Nanobody design against Chlamydomonas prefoldin subunit 1

The target is subunit 1 of the chaperone prefoldin from Chlamydomonas, modelled with this sequence: MASEQEEREKAFLELQDRAQTNVDLLRRVLQSERAATVTKQRMELVMAELKAVPDSAPIYQQIGRAYFLEPKAAVLKDGEETIKAATTEAEVCKKKMETLEKKLAETKKEMQELAKAS

The site is a helical surface drawn from both ends of that chain. The starting nanobody is: EVQLVESGGGLVQPGGSLRLSCAASGFTISDYIMAWFRQAPGKEREGVSGIFTALDVPYYADSVKGRFTISSDNAKNTVYLQMNSLRPEDTAVYYCARVRRLSILHLSDGDADYWGKGTLVTVSS

The two are predicted to dock like this:
Amino acid sequence: MASEQEEREKAFLELQDRAQTNVDLLRRVLQSERAATVTKQRMELVMAELKAVPDSAPIYQQIGRAYFLEPKAAVLKDGEETIKAATTEAEVCKKKMETLEKKLAETKKEMQELAKAS
Amino acid sequence: EVQLVESGGGLVQPGGSLRLSCAASGFTISDYIMAWFRQAPGKEREGVSGIFTALDVPYYADSVKGRFTISSDNAKNTVYLQMNSLRPEDTAVYYCARVRRLSILHLSDGDADYWGKGTLVTVSS
Repeated sequence: MASEQEEREKAFLELQDRAQTNVDLLRRVLQSERAATVTKQRMELVMAELKAVPDSAPIYQQIGRAYFLEPKAAVLKDGEETIKAATTEAEVCKKKMETLEKKLAETKKEMQELAKAS
Repeated sequence: EVQLVESGGGLVQPGGSLRLSCAASGFTISDYIMAWFRQAPGKEREGVSGIFTALDVPYYADSVKGRFTISSDNAKNTVYLQMNSLRPEDTAVYYCARVRRLSILHLSDGDADYWGKGTLVTVSS
């Protein structure tokens, strides 16, 4: 069993562990980005429907398991804040994904070199 | 829930080729390392090839380098083993496995957590 083979094995396993960690994180960040995007899109549709409702109509908003009567202006403001927060989170997630993808591309190159060296 | 189903085995003459498929369900192969192992009659199961599917990084046992090619189609959730220049000593039951950590030195099966039922490959005149 060659010492050079043992060092190559150790380096490869370390890269494999690092890559797996970053793949797992990338998957979680992707899920977060998709959740934020769905939240944004869902609220945009709700906001479009709410803007068409007469100001005099009662609007009930679900809070937990209960429904509360709310002024239209407050519901619209809450919806706008939700859209803004979801948009910001999606942008943060996209930047994290770009960073992780770059790290994974570098790790891929290193793993390929070690896999060839045998 | 997790299933691995191998196919593509059969009888082939020396120098021939076969392509094995491993269809995975119950998980996404791009989240894992996938591998092929084989067991010949009277021998211990040995690693043949592995692939880090997320990065498309393949690696091979010395005995099959240059003859076998592992690949994955993440959209079909399927792993393949293209076997060329087959020899009688390649005769074995070939197993697809999901692996947590795969050594390039030994391709140890001690790290596998799910196995298929296997597909028989016979290389004979």

Numbering is sequential along each chain and follows no antibody scheme. The binder's CDR2 lies against target Ala19, Val23, Leu104 and Met111, CDR3 runs along target Glu9, Phe12 and Gln16, and CDR1 reaches target Gln20. All structures and outcomes here are computed, and none is measured.

The first candidate carries Phe52Glu, Val57Phe, Arg100Gln and Ser103Asp. Binder Phe52 rests against target Gln16, Ala19, Gln20 and Met111, and Val57 against Met111 and Gln112. Arg100 grazes target Gln16, and Ser103 hydrogen-bonds to target Glu9. As a result of these mutations, much predicted affinity is lost. No reliable pose emerges. Placing acids in a packed site and beside target Glu9 is a plausible cause.

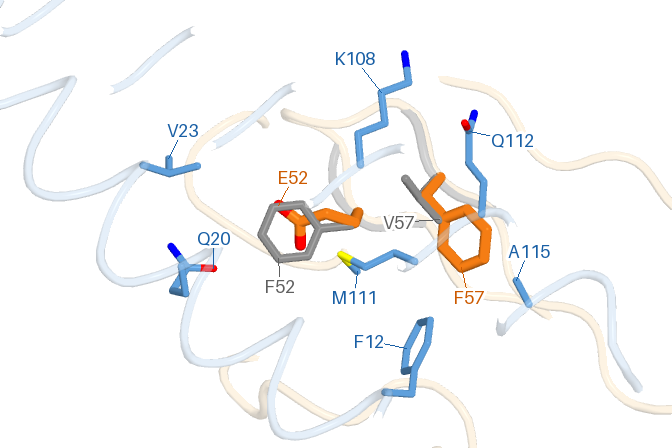
Val57Phe and Phe52Glu overlaid on the earlier pose near target Gln20 and Met111, with old side chains gray, new ones orange and target residues blue. Each close-up shows one of several predicted models, with close polar atoms joined by dashes; the text follows the consensus of the predictions, so the two can differ.

Next come Val57Thr, Arg101Asn, Leu102His and Ser103Arg. Binder Arg101 lies on target Leu13 and forms a salt bridge with Asp17, while the Leu102 backbone hydrogen-bonds to target Gln16. Given these mutations, the model expects greatly diminished binding. It cannot place the binder with confidence, so the removal of the salt bridge is only one possible explanation.

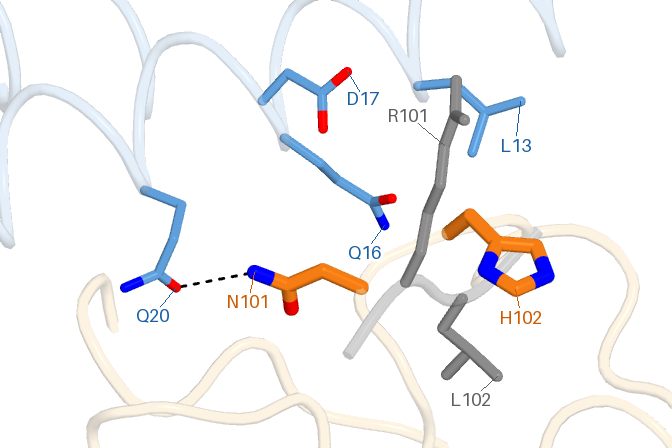
Leu102His and Arg101Asn near target Leu13, Gln16 and Asp17.

Phe52Glu and Ser103Arg together replace the ring against target Met111 and the hydroxyl bonded to target Glu9. This candidate is predicted to bind more weakly than the working design, which is still the starting sequence. Glu52 only brushes target Gln20 and Met111, and Arg103 hardly reaches target Glu9 and Leu13. Glutamate probably cannot reproduce the ring's broad nonpolar contact.

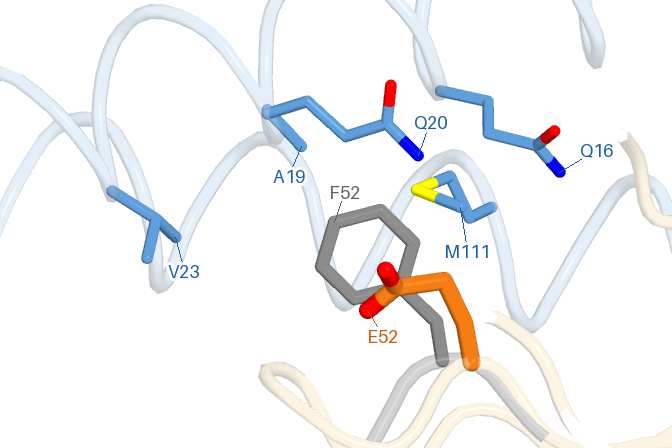
Phe52Glu among target Gln16, Ala19, Gln20 and Met111.

Ser103His and Leu105Lys both alter partners of target Glu9. Binder Leu105 lies against target Gln5 and Glu9 and bonds to the latter through its backbone. As a result of the pair, predicted affinity is neither clearly gained nor lost, and the working design stands. His103 keeps the hydrogen bond to target Glu9 and adds packing. Lys105 leaves Glu9 and touches target Gln5 and Ser118, while binder Val57 loses its packing. These shifts may offset one another.

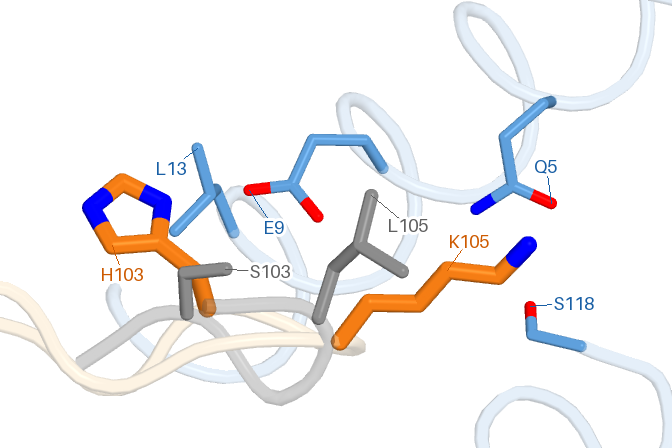
Leu105Lys and Ser103His near target Gln5, Glu9 and Ser118, with the old binder overlaid on the new pose.

Another candidate combines Ala54Asn, Asp56Ser, Arg100His and Ile104Phe. Binder Ala54 meets target Val23, and Ile104 sits against target Arg8 and Phe12 with a backbone bond to Glu9. Binder Asp56 and Arg100 make only glancing contact. Given this set, the model expects far poorer binding. No dependable pose results, perhaps because the larger side chains at 54 and 104 crowd the helices.

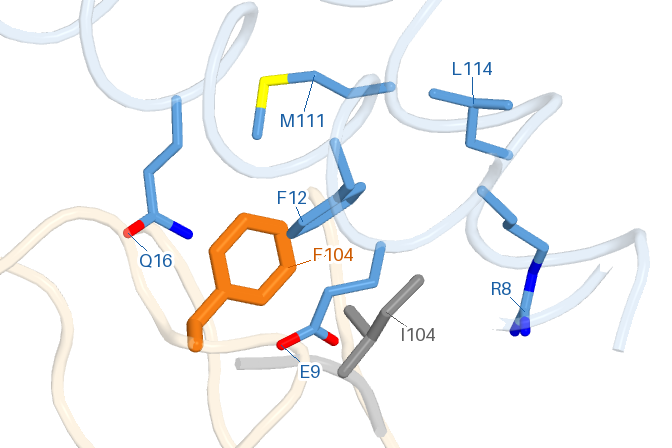
Ile104Phe overlaid on the earlier pose near target Arg8, Phe12 and Leu114.

Asp31Asn, Leu55Tyr, Pro58Thr and Leu102Val follow. Binder Leu55 nestles against target Leu104 and Lys108, and Pro58 skims target Ala115. The backbones of Asp31 and Leu102 bond to target Gln20 and Gln16, respectively. This candidate is predicted to bind much more weakly than the working design. Its placement is uncertain. Tyrosine may be too bulky at 55, or the mutations at 58 and 102 may reshape the loops.

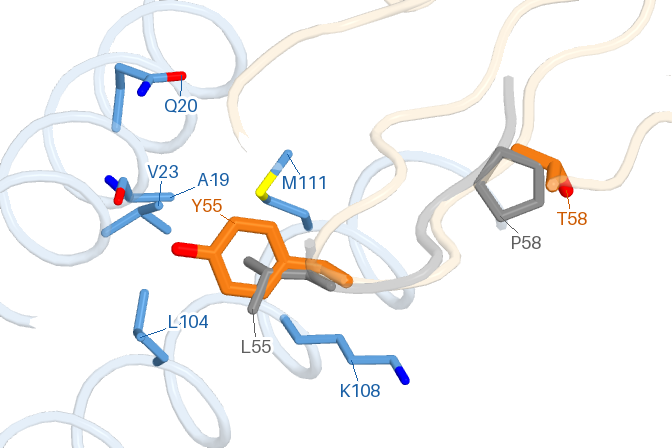
Leu55Tyr and Pro58Thr with target Leu104, Lys108 and Met111.

Asp31Asn is then paired with Ser103Arg, changing residues that hydrogen-bond to target Gln20 and Glu9. As a result, predicted affinity is gained, and this becomes the working design. Asn31 lies against target Arg27 and hydrogen-bonds to it, Arg103 rests on target Glu9, and binder Ile104 gains contact with target Leu114. A positive side chain plausibly suits Glu9, though neither mutation is tested alone. Since Arg103 is accommodated here, Glu52 looks the likelier problem in the earlier pairing.

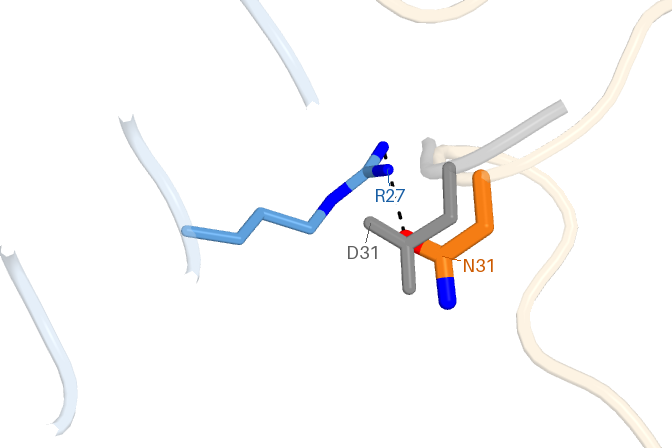
Asp31Asn beside target Arg27.

His106Lys and Gly110Asp change CDR3 residues that have no lasting contact with the target. Given these mutations, the model expects essentially unaltered binding, and they are not kept. The new side chains do not engage the target either, which probably explains why their charges matter so little.

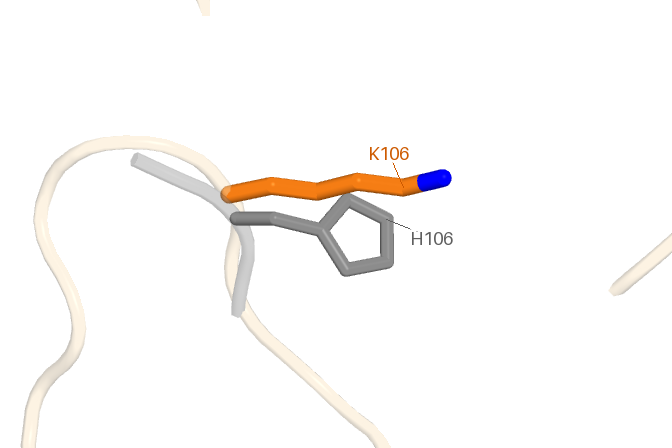
His106Lys, with no target residue close enough to draw.

The next candidate has Ser30Tyr, Leu55Glu, Ile104His and Leu105Asn. In the working design, the Ser30 backbone bonds to target Arg27, and Ile104 touches target Arg8, Glu9, Phe12, Leu114 and Ala115. Both leucines retain their original partners. This binder is predicted to bind far more weakly than the working design. The model finds no convincing pose, possibly because polar groups replace the aliphatic packing in CDR2 and CDR3 at once.

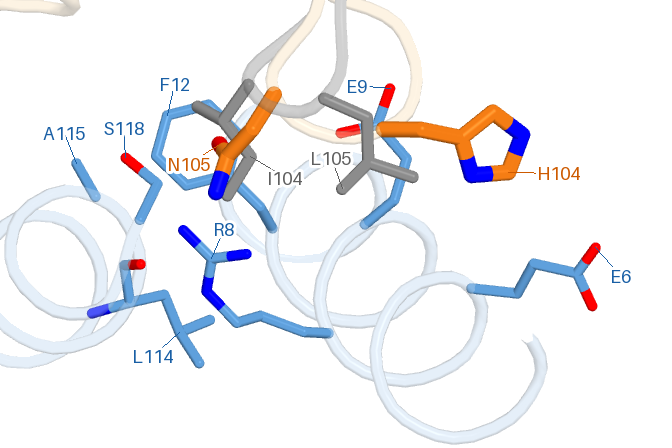
Ile104His and Leu105Asn overlaid on the earlier pose near target Glu9, Phe12 and Leu114.

Ala54Met, Val57Ser, Arg101Leu and Leu105Tyr replace residues lying against target Val23, Met111, Leu13 and Gln5, respectively. As a result, predicted affinity falls sharply. There is no trustworthy pose to inspect. Methionine and tyrosine may need more room than is available, and serine offers target Met111 less nonpolar surface.

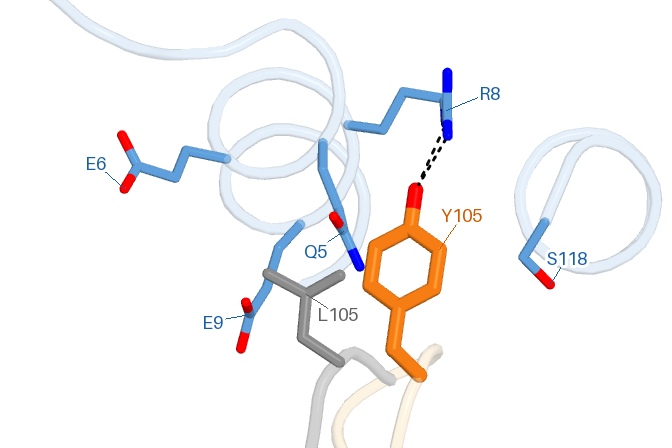
Leu105Tyr near target Gln5, Glu9 and Ser118.

Asn31Asp, Ile33Met, Phe52Glu and Val57Ile come next. Binder Asn31 bonds to target Arg27, Ile33 leans on target Gln16, and Phe52 and Val57 share target Met111. Given these mutations, the model expects severely diminished binding. It cannot settle on a pose. Every candidate with Glu52 fares worse, which casts suspicion on that mutation without isolating it.

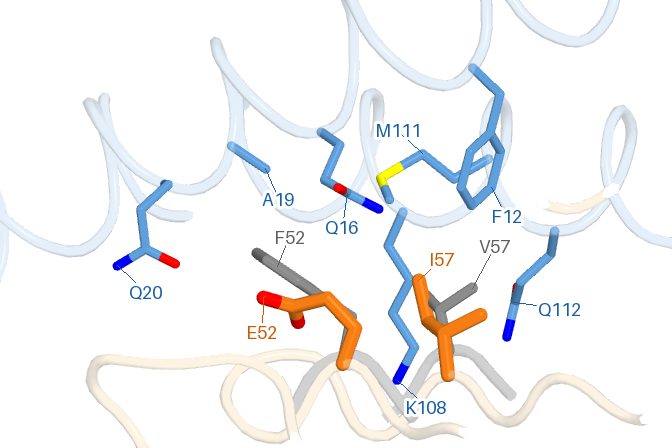
Val57Ile and Phe52Glu near target Gln16, Ala19 and Met111.

Among Ile29Val, Ile33Val, Thr53Val and Ser108Asp, only the mutation at 33 affects a steady contact, the one with target Gln16. This candidate is predicted to bind more strongly than the working design and replaces it. Val33 now just grazes target Gln16, and the other new residues make no lasting contact. Binder Ser30 loses its bond to target Arg27, and Val57 its packing with target Gln112. The contacts do not explain the gain, which might reflect better support of the loops.

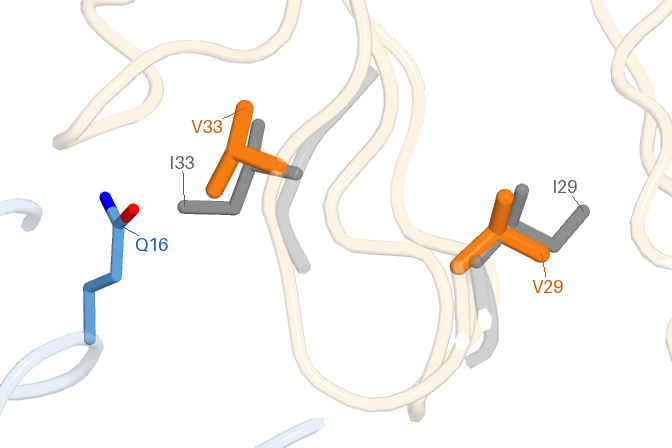
Ile33Val and Ile29Val with target Gln16.

Phe52Ile, Leu55Glu, Arg101Glu and Leu102Val are made on this background. Binder Phe52 and Leu55 cover the patch around target Ala19 and Leu104, Arg101 meets target Leu13, and Leu102 now also touches target Phe12. As a result of the mutations, a great deal of predicted affinity is lost. The pose is unresolved. Reduced CDR2 packing and an acid near target Asp17 could both contribute.

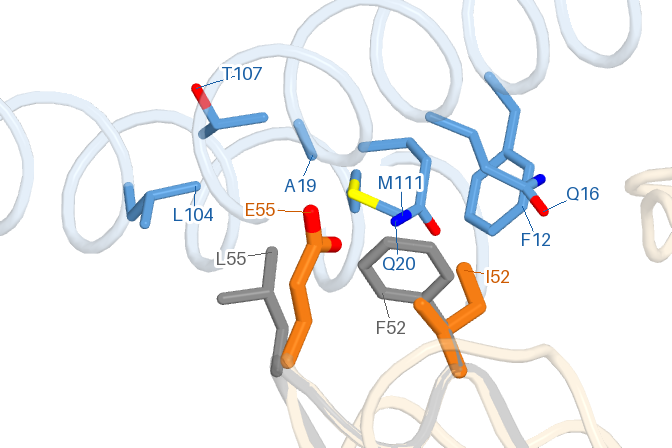
Leu55Glu and Phe52Ile overlaid on the earlier pose near target Ala19, Leu104 and Met111.

Arg101Leu and Ile104Leu change the side chain on target Leu13 and the one spanning target Phe12 and Leu114. Given this pair, the model expects diminished binding. Leu101 only skims target Leu13 and Gln16. Leu104 keeps most of the packing but loses target Leu114 and the backbone bond to Glu9. Binder Arg103 and Leu105 also lose their packing with target Glu9, and the salt bridge that Arg103 makes there in the working design disappears. Either mutation may shift CDR3 enough to loosen its neighbours.

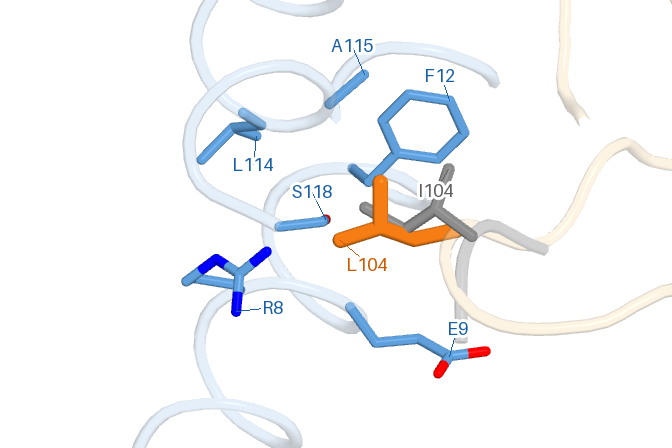
Ile104Leu among target Arg8, Glu9, Phe12 and Leu114.

Phe52Asn, Leu102Ser, Arg103Lys and Leu105Asn replace the ring on target Met111, a leucine on target Phe12, and partners of target Glu9. This candidate is predicted to bind far more weakly than the working design. No credible pose is found. Lysine preserves the charge at 103, so the loss of hydrophobic side chains seems the likelier cause.

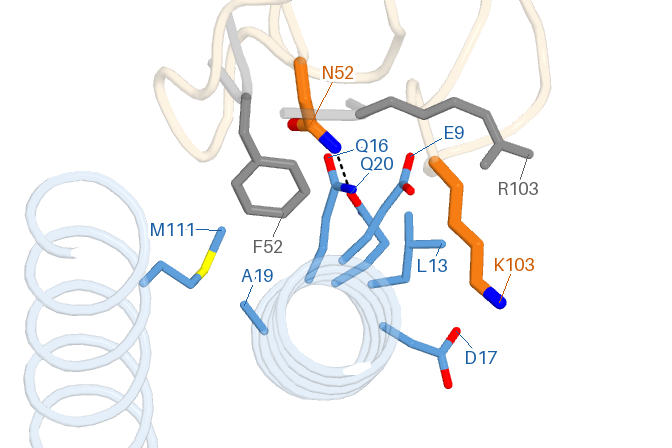
Phe52Asn and Arg103Lys with target Glu9, Gln16 and Met111.

The best design overall carries Ile29Val, Asp31Asn, Ile33Val, Thr53Val, Ser103Arg and Ser108Asp. Its predicted binding is far better than that of the start, and its modelled interface is moderately confident. Its sequence is: EVQLVESGGGLVQPGGSLRLSCAASGFTVSNYVMAWFRQAPGKEREGVSGIFVALDVPYYADSVKGRFTISSDNAKNTVYLQMNSLRPEDTAVYYCARVRRLRILHLDDGDADYWGKGTLVTVSS

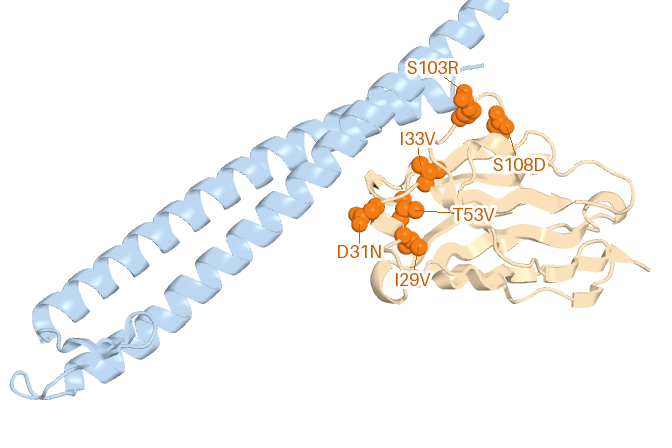
The final complex, with the target pale blue, the binder pale orange and side chains that differ from the start as orange spheres.

The predictions favor a binder with closely fitted nonpolar side chains in CDR2: aromatic Phe52 against target Gln16, Ala19, Gln20 and Met111, small Ala54 on target Val23, Leu55 on target Leu104 and Lys108, and Val57 on target Phe12 and Met111. In CDR3 they favor aliphatic Leu102, Ile104 and Leu105, whose backbones bond to target Gln16 or Glu9, along with the long Arg101 side chain on target Leu13. Positive Arg103 at target Glu9 and the Asn31 amide at target Arg27 are favored as a pair.

The predictions disfavor combinations that remove the ring at binder position 52, put acids or small polar groups in place of the packing residues, enlarge 54, 55 or 104, or replace Arg101. Because mutations always come in groups, each of these warnings is an inference. Both predicted gains leave the nonpolar residues at 52, 54, 55, 57, 102, 104 and 105 in place and adjust the positions around them.